The target was a desulfoferrodoxin ferrous iron-binding domain-containing protein from Candidatus Portnoybacteria.

Target sequence: MLISFPENPEKLTAFEKMHIPAVWLLGSQIKVTVGEKPHLMMPNHFIEWIELYDGEECLARVELRPQQKAEFIVDIGGRVGYFKARALCSQHGLWQSGWR

Starting nanobody, numbered sequentially along the chain: QVQLQESGGGLVQPGGSLRLSCAASGSTSGIVQMGWYRQAPGKQRELVAAINRSGSTLYADSVKGRFTISRDNAKNTVYLQMNSLKPEDTAVYYCTAVDGSYFKLYWGQGTQVTVSS

Predicted starting complex, target first:
């Protein structure tokens, strides 16, 4: 599956703002939101799942249903890493956070 | 490697406004997130607002519509405009920054905000 990620991570398009996951370090937790603008969560158009990675290692995954918010929080304790997130949109494919 | 210096705190009446500033110095090119936390006496530290390099923002529900986080063109200074202040906003406000290489969180020393008649 082709992964889409930001053309310019410092200036997202409106479409990218809906799909590119945002990764936030909040104390000992990471919050992932999809996207920077809340994505629709309707039965025929929603974010199906979100994954959090440290490098190539998947740390956590959440399966989502319509009517849920497209977000999750993972407690990472004191873990230090290069964190990125992936999210699958039912209509618009797979998207990943991060800087090229 | 990153040092954060807050300013702008003080005493203000309910309904008033304050603008906090936080300047980052040191190895700032890797900063991917800046933000503000607060801690009232006897309470846990809580997120107030955060802003990332793309300019997207995150707010605590308790401050939405009243507080605005922003970042200057140089991306080394973050601001918190606090309007319609309430006594429950009284806290020490801490600036934060995140270095994206290892997602390391840096903290400032804090600035006191007191909302009181």

All structures and binding outcomes here are predictions from modeled complexes, not measurements.

## Variant 1

Q33N + N52Q + F103V touched all three binding loops. The binder's Gln33 (CDR1) and Asn52 (CDR2) had packed against the target's Trp24, with Gln33 also hydrogen-bonding to the Leu25 backbone. Phe103 (CDR3) had rested on the target's Val23, Leu25 and Phe83.

Predicted affinity fell sharply, and the starting design remained the incumbent. No reliable complex emerged. Shorter side chains at 33 and 103 may have fallen short of their partners, but no single edit could be blamed.

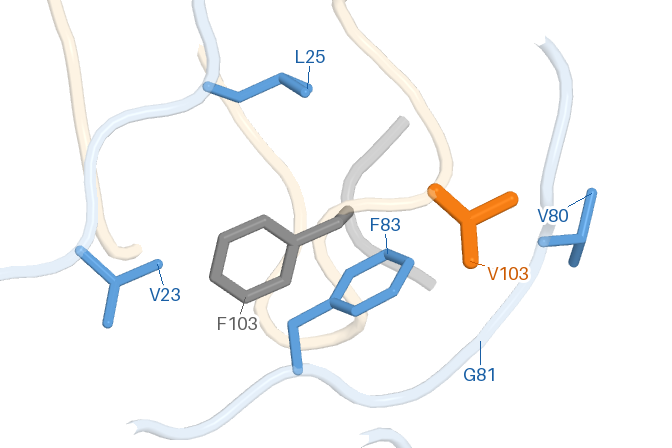
F103V beside the target's Val23, Leu25 and Phe83, with the old side chain gray, the new one orange and target residues blue. Throughout, dashed lines are the polar contacts of just the one model drawn; the description keeps to bonds found in a majority of the models.

## Variant 2

In A50W + I51M + F103T, Phe103 changed along with CDR2's Ala50, which lay against the target's Trp24, and Ile51, which only grazed it.

The set was predicted to impair binding and was dropped. Trp50 kept the packing and hydrogen-bonded to the target's Leu25 backbone, while Met51 stayed peripheral. Small, polar Thr103 reached only the target's Val80, and the binder's Tyr102 lost its hold on Val80 and Gly81. Reduced hydrophobic coverage plausibly outweighed the new bond.

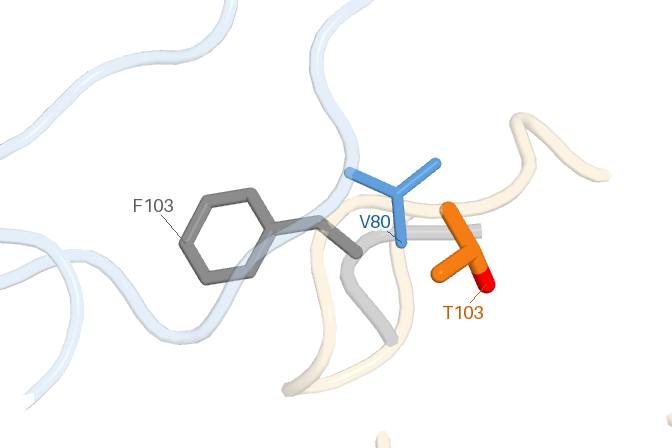
F103T near the target's Val80, with the old binder overlaid on the new pose.

## Variant 3

Q33A removed just the amide side chain that lay on the target's Trp24 and bonded to the Leu25 backbone.

This alone was predicted to be very harmful, so Gln33 stayed. The variant had no dependable pose. A strand's exposed backbone needs hydrogen-bond partners, and alanine presumably offered neither that nor enough surface for the tryptophan.

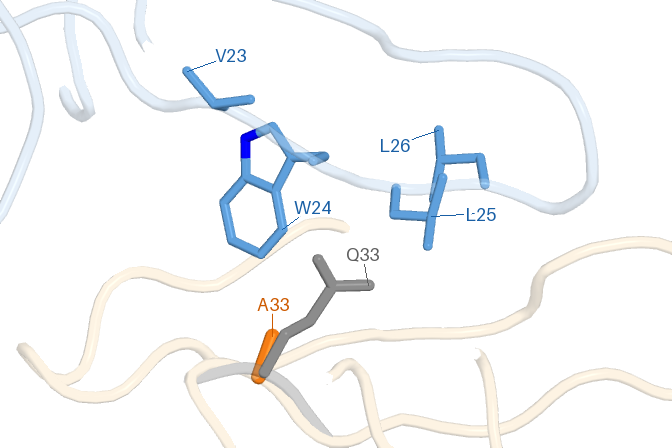
Q33A overlaid on the earlier pose, near the target's Trp24 and Leu25.

## Variant 4

S56N + L58R + F103L combined another Phe103 edit with two in CDR2. Ser56 had hydrogen-bonded to the target's Glu36, and Leu58 had covered its Trp24 and Leu26.

Predicted affinity was far lower, and the incumbent held. The binding geometry became uncertain. Placing charged arginine on a hydrophobic patch could have been costly, though its effect was not isolated.

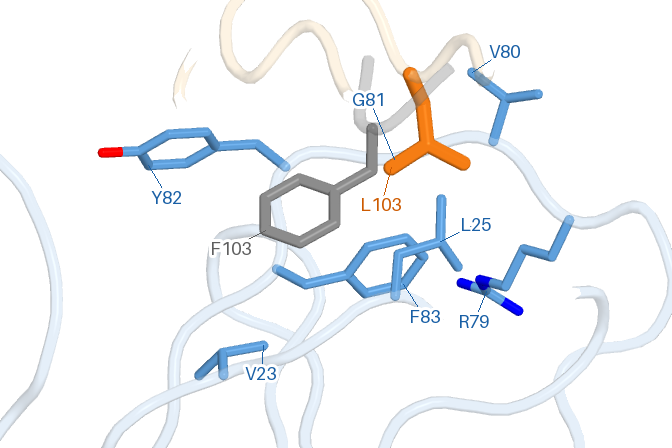
F103L overlaid on the earlier pose, near the target's Val23, Leu25 and Phe83.

## Variant 5

R53K + S54D altered neighbors in CDR2. Arg53 had formed a salt bridge with the target's Glu10 and leaned on Trp99. Ser54 had touched the target's Glu10 and Leu12 and hydrogen-bonded to Glu36.

The pair was predicted to be harmless but no improvement, and was not kept. Lys53 preserved the salt bridge, as its charge would suggest, while Asp54 retained only Leu12. The target's Glu36 traded its bonds to the binder's serines for one to the Thr57 backbone, perhaps evening things out.

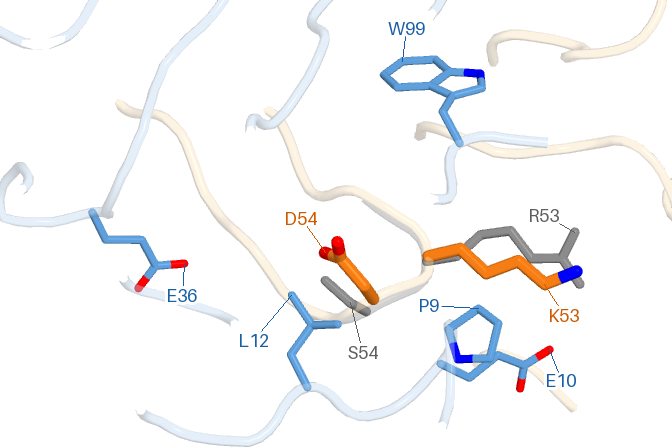
R53K + S54D among the target's Glu10, Leu12, Glu36 and Trp99.

## Variant 6

Y102T replaced a CDR3 tyrosine that packed on the target's Val80 and made a backbone-to-backbone hydrogen bond with Gly81.

Predicted affinity rose greatly, making this the incumbent. Thr102 itself hardly reached Val80. Elsewhere, the binder's Ser54 bonded to the target's Pro9 backbone and Leu58 met Lys31, while Tyr37 and Ser56 lost their bonds to the target's Gly27 and Glu36. The binder may have settled differently, but these contacts did not explain so large a gain.

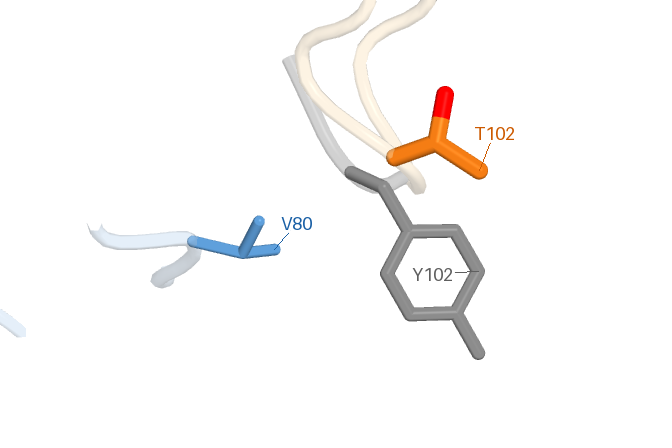
Y102T near the target's Val80, with the old binder overlaid on the new pose.

## Variant 7

S101Y put an aromatic ring in CDR3, where serine had brushed the target's Val80.

Predicted affinity was essentially unchanged, and the incumbent stood. Tyr101 found no consistent partner, so its added surface apparently went unused.

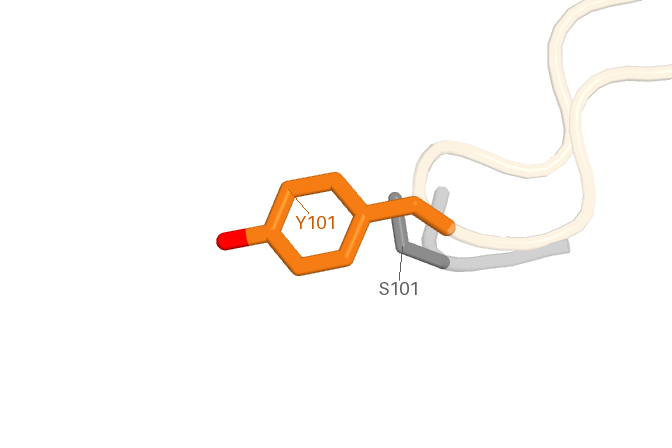
S101Y, with no target residue close enough to draw.

## Variant 8

S56I + S101Y + L105E paired that tyrosine with two other edits. Ser56 by now lay against the target's Trp24, and CDR3's Leu105 skimmed its Gly27.

The combination was predicted to improve binding and became the incumbent. Ile56 packed on the target's Leu12 and Ala22, Tyr101 met its Arg100, and Glu105 had no lasting contact. The binder's Val32 and Phe103 also reached the target's Trp99. Isoleucine suited its nonpolar neighbors and was a plausible contributor, but was never tested alone.

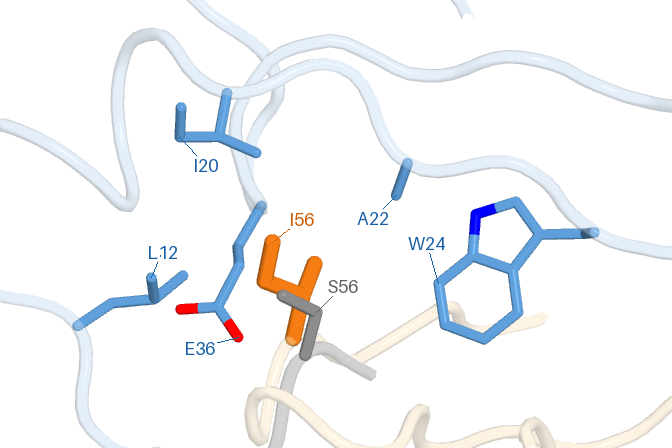
S56I among the target's Leu12, Ala22, Trp24 and Glu36.

## Variant 9

N52L + S54D + V98A changed three contacting residues. Asn52 had sat on the target's Trp24, Ser54 had engaged its Pro9 backbone and Leu12, and CDR3's Val98 had packed on its Leu25.

The variant was predicted to diminish binding severely and was discarded. Leu52 added contact with the target's Ala22, but Asp54 lost the Pro9 bond and Ala98 scarcely reached Leu25. S54D had been tolerated in variant 5, which cast some suspicion on the other two edits.

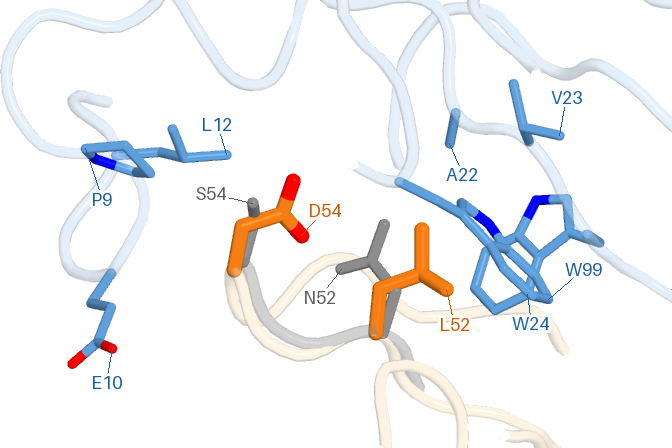
N52L + S54D near the target's Pro9, Leu12, Ala22 and Trp24.

## Variant 10

N52H + G55H + G100Y introduced three rings. Besides Asn52 on the target's Trp24, it replaced CDR2's Gly55, just within reach of the target's Glu36, and CDR3's Gly100, at the fringe of its Trp99 and Arg100.

The predicted effect was neutral, so none was adopted. His52 packed on the target's Trp24 and Trp99, while His55 stayed marginal. Tyr100 bonded to the target's Val23 backbone and touched Leu25 and Arg100. Losses elsewhere, including the Ser54 bond to the target's Pro9, may have offset these gains.

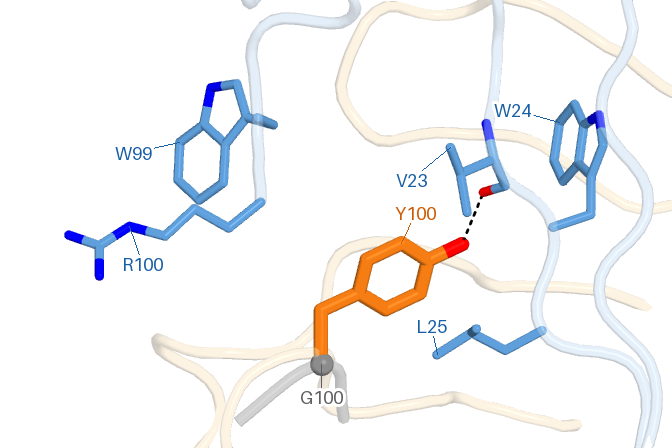
G100Y beside the target's Val23, Leu25 and Arg100.

## Variant 11

R53H exchanged an arginine then resting against the target's Glu10.

Predicted affinity held level, and Arg53 stayed. His53 instead packed on the target's Trp99 and bonded to its Gly98 backbone, suggesting that this position could swap partners at little cost.

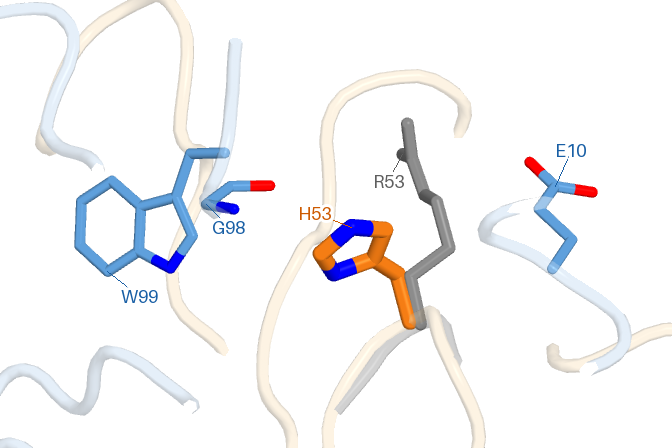
R53H with the target's Glu10, Gly98 and Trp99.

## Variant 12

Q33L + N52D replaced both binder amides on the target's Trp24, including the one bonded to the Leu25 backbone.

Predicted affinity fell steeply, and the incumbent remained. No trustworthy pose was found. Leucine's side chain cannot hydrogen-bond, consistent with the Q33A result, though aspartate's charge beside the tryptophan may also have hurt.

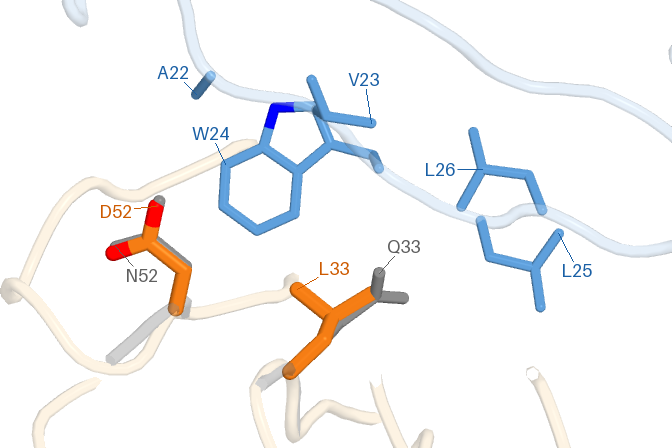
Q33L + N52D overlaid on the earlier pose, near the target's Trp24 and Leu25.

## Variant 13

A50L enlarged a small residue lying against the target's Trp24.

The edit was predicted to be harmless, without earning a place. Leu50 kept that contact. The binder's Gln33 and Glu105 gained contacts with the target's Leu25 and Gly27, respectively, while framework Leu47 left the target's Leu26. The extra bulk seemed merely to redistribute contacts.

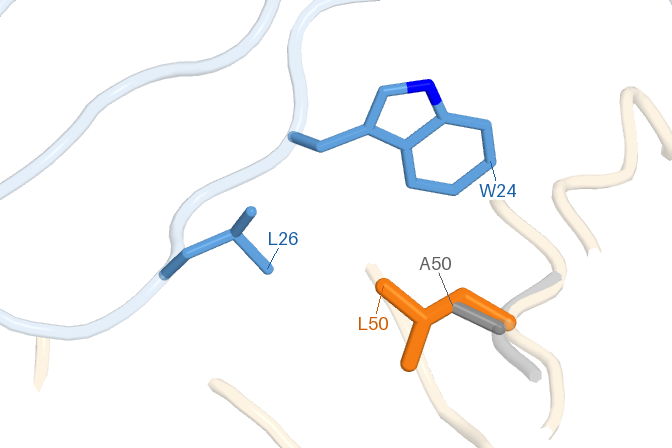
A50L beside the target's Trp24 and Leu26.

## Variant 14

T102Y + F103R restored the original tyrosine and changed its neighbor. Thr102 had no stable contact, whereas Phe103 by now touched the target's Val80, Gly81, Phe83 and Trp99.

The pair was predicted to boost binding and became the incumbent. Tyr102 occupied the target's Val23 and Phe83, where Phe103 had begun, and Arg103 lay along Val80. Tyr101 packed on the target's Tyr82 and paired backbones with Gly81, while Glu105 bonded to the target's Gly27 backbone. CDR3 appeared to have shifted by one residue, which could explain why tyrosine now suited position 102.

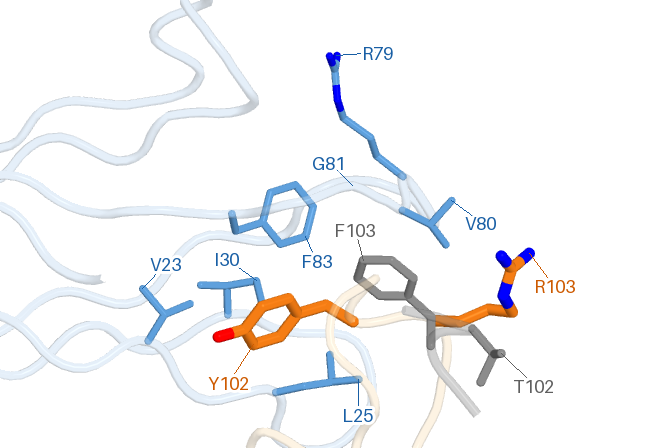
T102Y + F103R near the target's Val23, Val80 and Phe83.

## Variant 15

A50T + R53L + Y101T changed Ala50 on the target's Trp24, Arg53 in its salt bridge with the target's Glu10, and Tyr101 on the target's Gly81 and Tyr82.

Predicted affinity was lower, and the edits were left behind. Thr50 still met Trp24, but uncharged Leu53 lost the salt bridge, and Thr101 lost both the ring packing and the backbone bond. Either loss could have mattered.

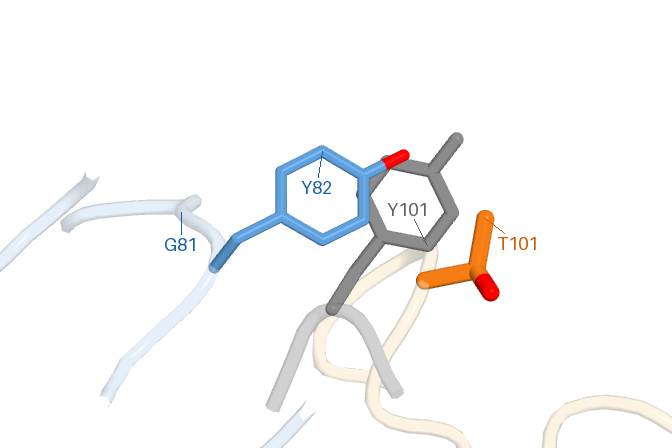
Y101T beside the target's Gly81 and Tyr82.

## Variant 16

I51L reshaped a CDR2 side chain that only skirted the target's Trp24.

Predicted binding stayed about the same, and Ile51 was retained. Leucine was equally remote, probably leaving the interface undisturbed.

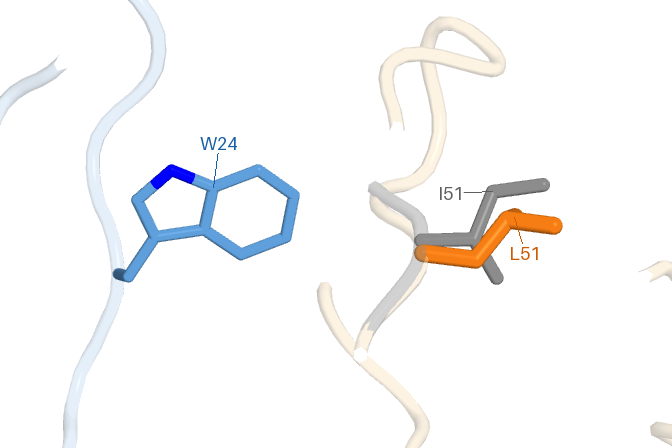
I51L near the target's Trp24.

## Variant 17

E105Q neutralized the glutamate that packed on the target's Leu25 and bonded to the Gly27 backbone.

This was predicted to impair binding, so Glu105 stayed. Gln105 made only glancing contact with Gly27, and the binder's Tyr102 slipped off the target's Val23. A carboxylate accepts hydrogen bonds more strongly than an amide and may have steadied the loop.

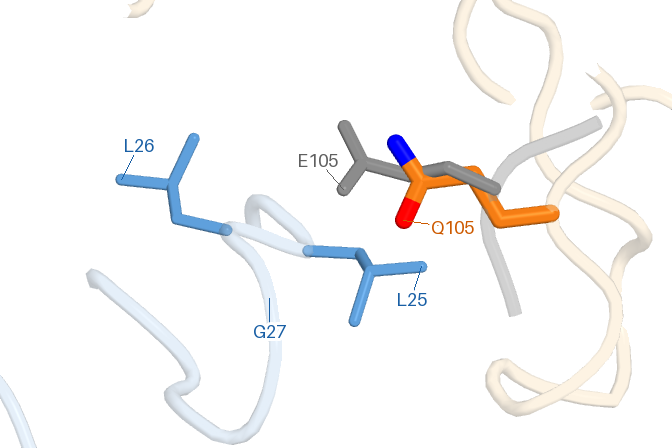
E105Q near the target's Leu25 and Gly27.

## Variant 18

I51V + G100R edited two peripheral residues, Ile51 near the target's Trp24 and Gly100 near its Gly81 and Tyr82.

Predicted affinity showed no clear change, and the incumbent stood. Val51 remained marginal, while Arg100 on the binder packed against the target's Tyr82, a contact that apparently added little.

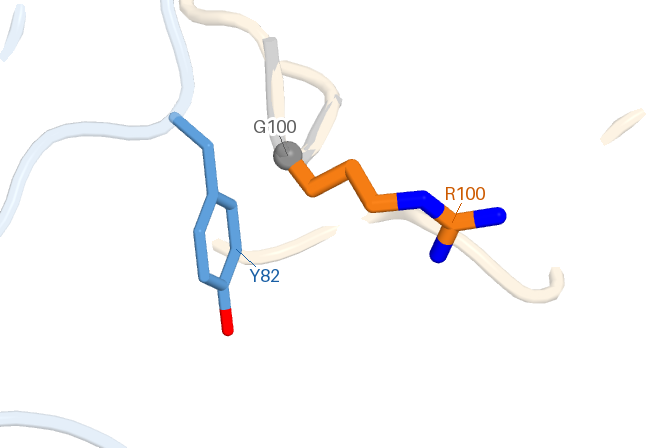
G100R beside the target's Tyr82.

## Variant 19

N52T swapped the amide on the target's Trp24 for a branched side chain with a hydroxyl.

The edit was predicted to be harmful and was not kept. Thr52 still packed on Trp24, and the binder's Arg53 even gained the target's Trp99, so the contacts did not account for the decline.

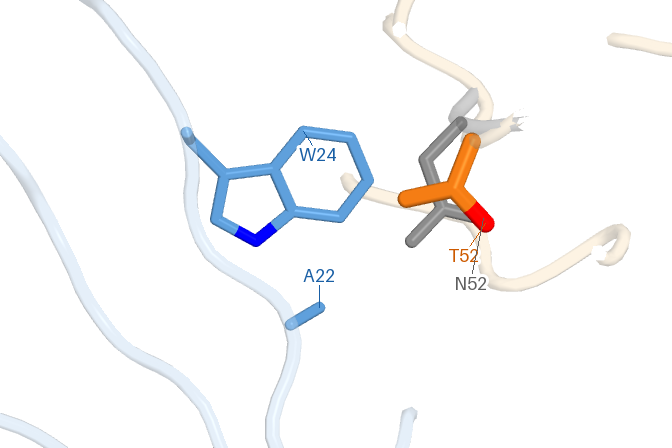
N52T beside the target's Ala22 and Trp24.

## What this target wants

The best design was variant 14, with far higher predicted affinity than the start and a confidently modeled interface. It carried S56I + S101Y + F103R + L105E, with position 102 back at tyrosine.

Final sequence: QVQLQESGGGLVQPGGSLRLSCAASGSTSGIVQMGWYRQAPGKQRELVAAINRSGITLYADSVKGRFTISRDNAKNTVYLQMNSLKPEDTAVYYCTAVDGYYRKEYWGQGTQVTVSS

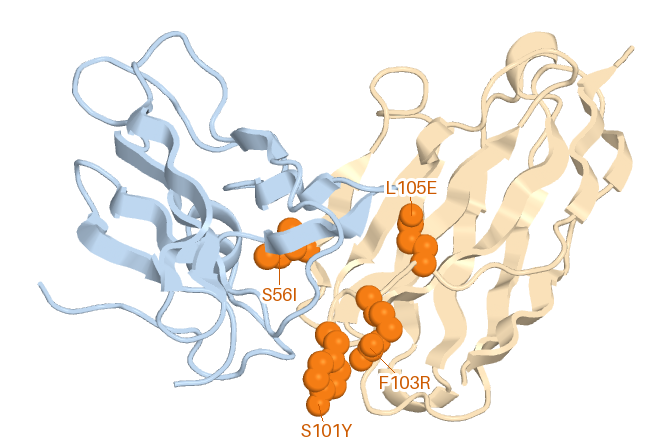
The final complex, with the target pale blue, the binder pale orange and side chains that differ from the start shown as orange spheres.

The predictions favored covering the target's strand from Ala22 to Leu26 with hydrophobic contacts while hydrogen-bonding to its backbone. Gln33 did both, and every variant that replaced it lost a reliable pose. Around it, the binder's Ala50, Asn52 and Leu58 covered the target's Trp24, with nonpolar Leu47 on Leu26 and Val98 on Leu25. In CDR2, the favored design used hydrophobic Ile56 against the target's Leu12 and Ala22, Ser54 to bond to the Pro9 backbone, and a positive charge at 53 facing Glu10, although position 53 was more forgiving.

In CDR3, the predictions favored an aromatic ring on the target's Val23 and Phe83, supplied finally by Tyr102. Alongside it came Tyr101 on the target's Tyr82, Arg103 on Val80 and a carboxylate at 105 for the Gly27 backbone. These choices seemed interdependent and are best treated as a set.

The predictions argued against replacing Gln33, putting threonine at 52 or neutralizing Glu105. Combined edits also advised caution about adding charge at 52 or 58 and shrinking Val98. Changes at 51, 55 and 100 brought no predicted gain, even when they added contacts.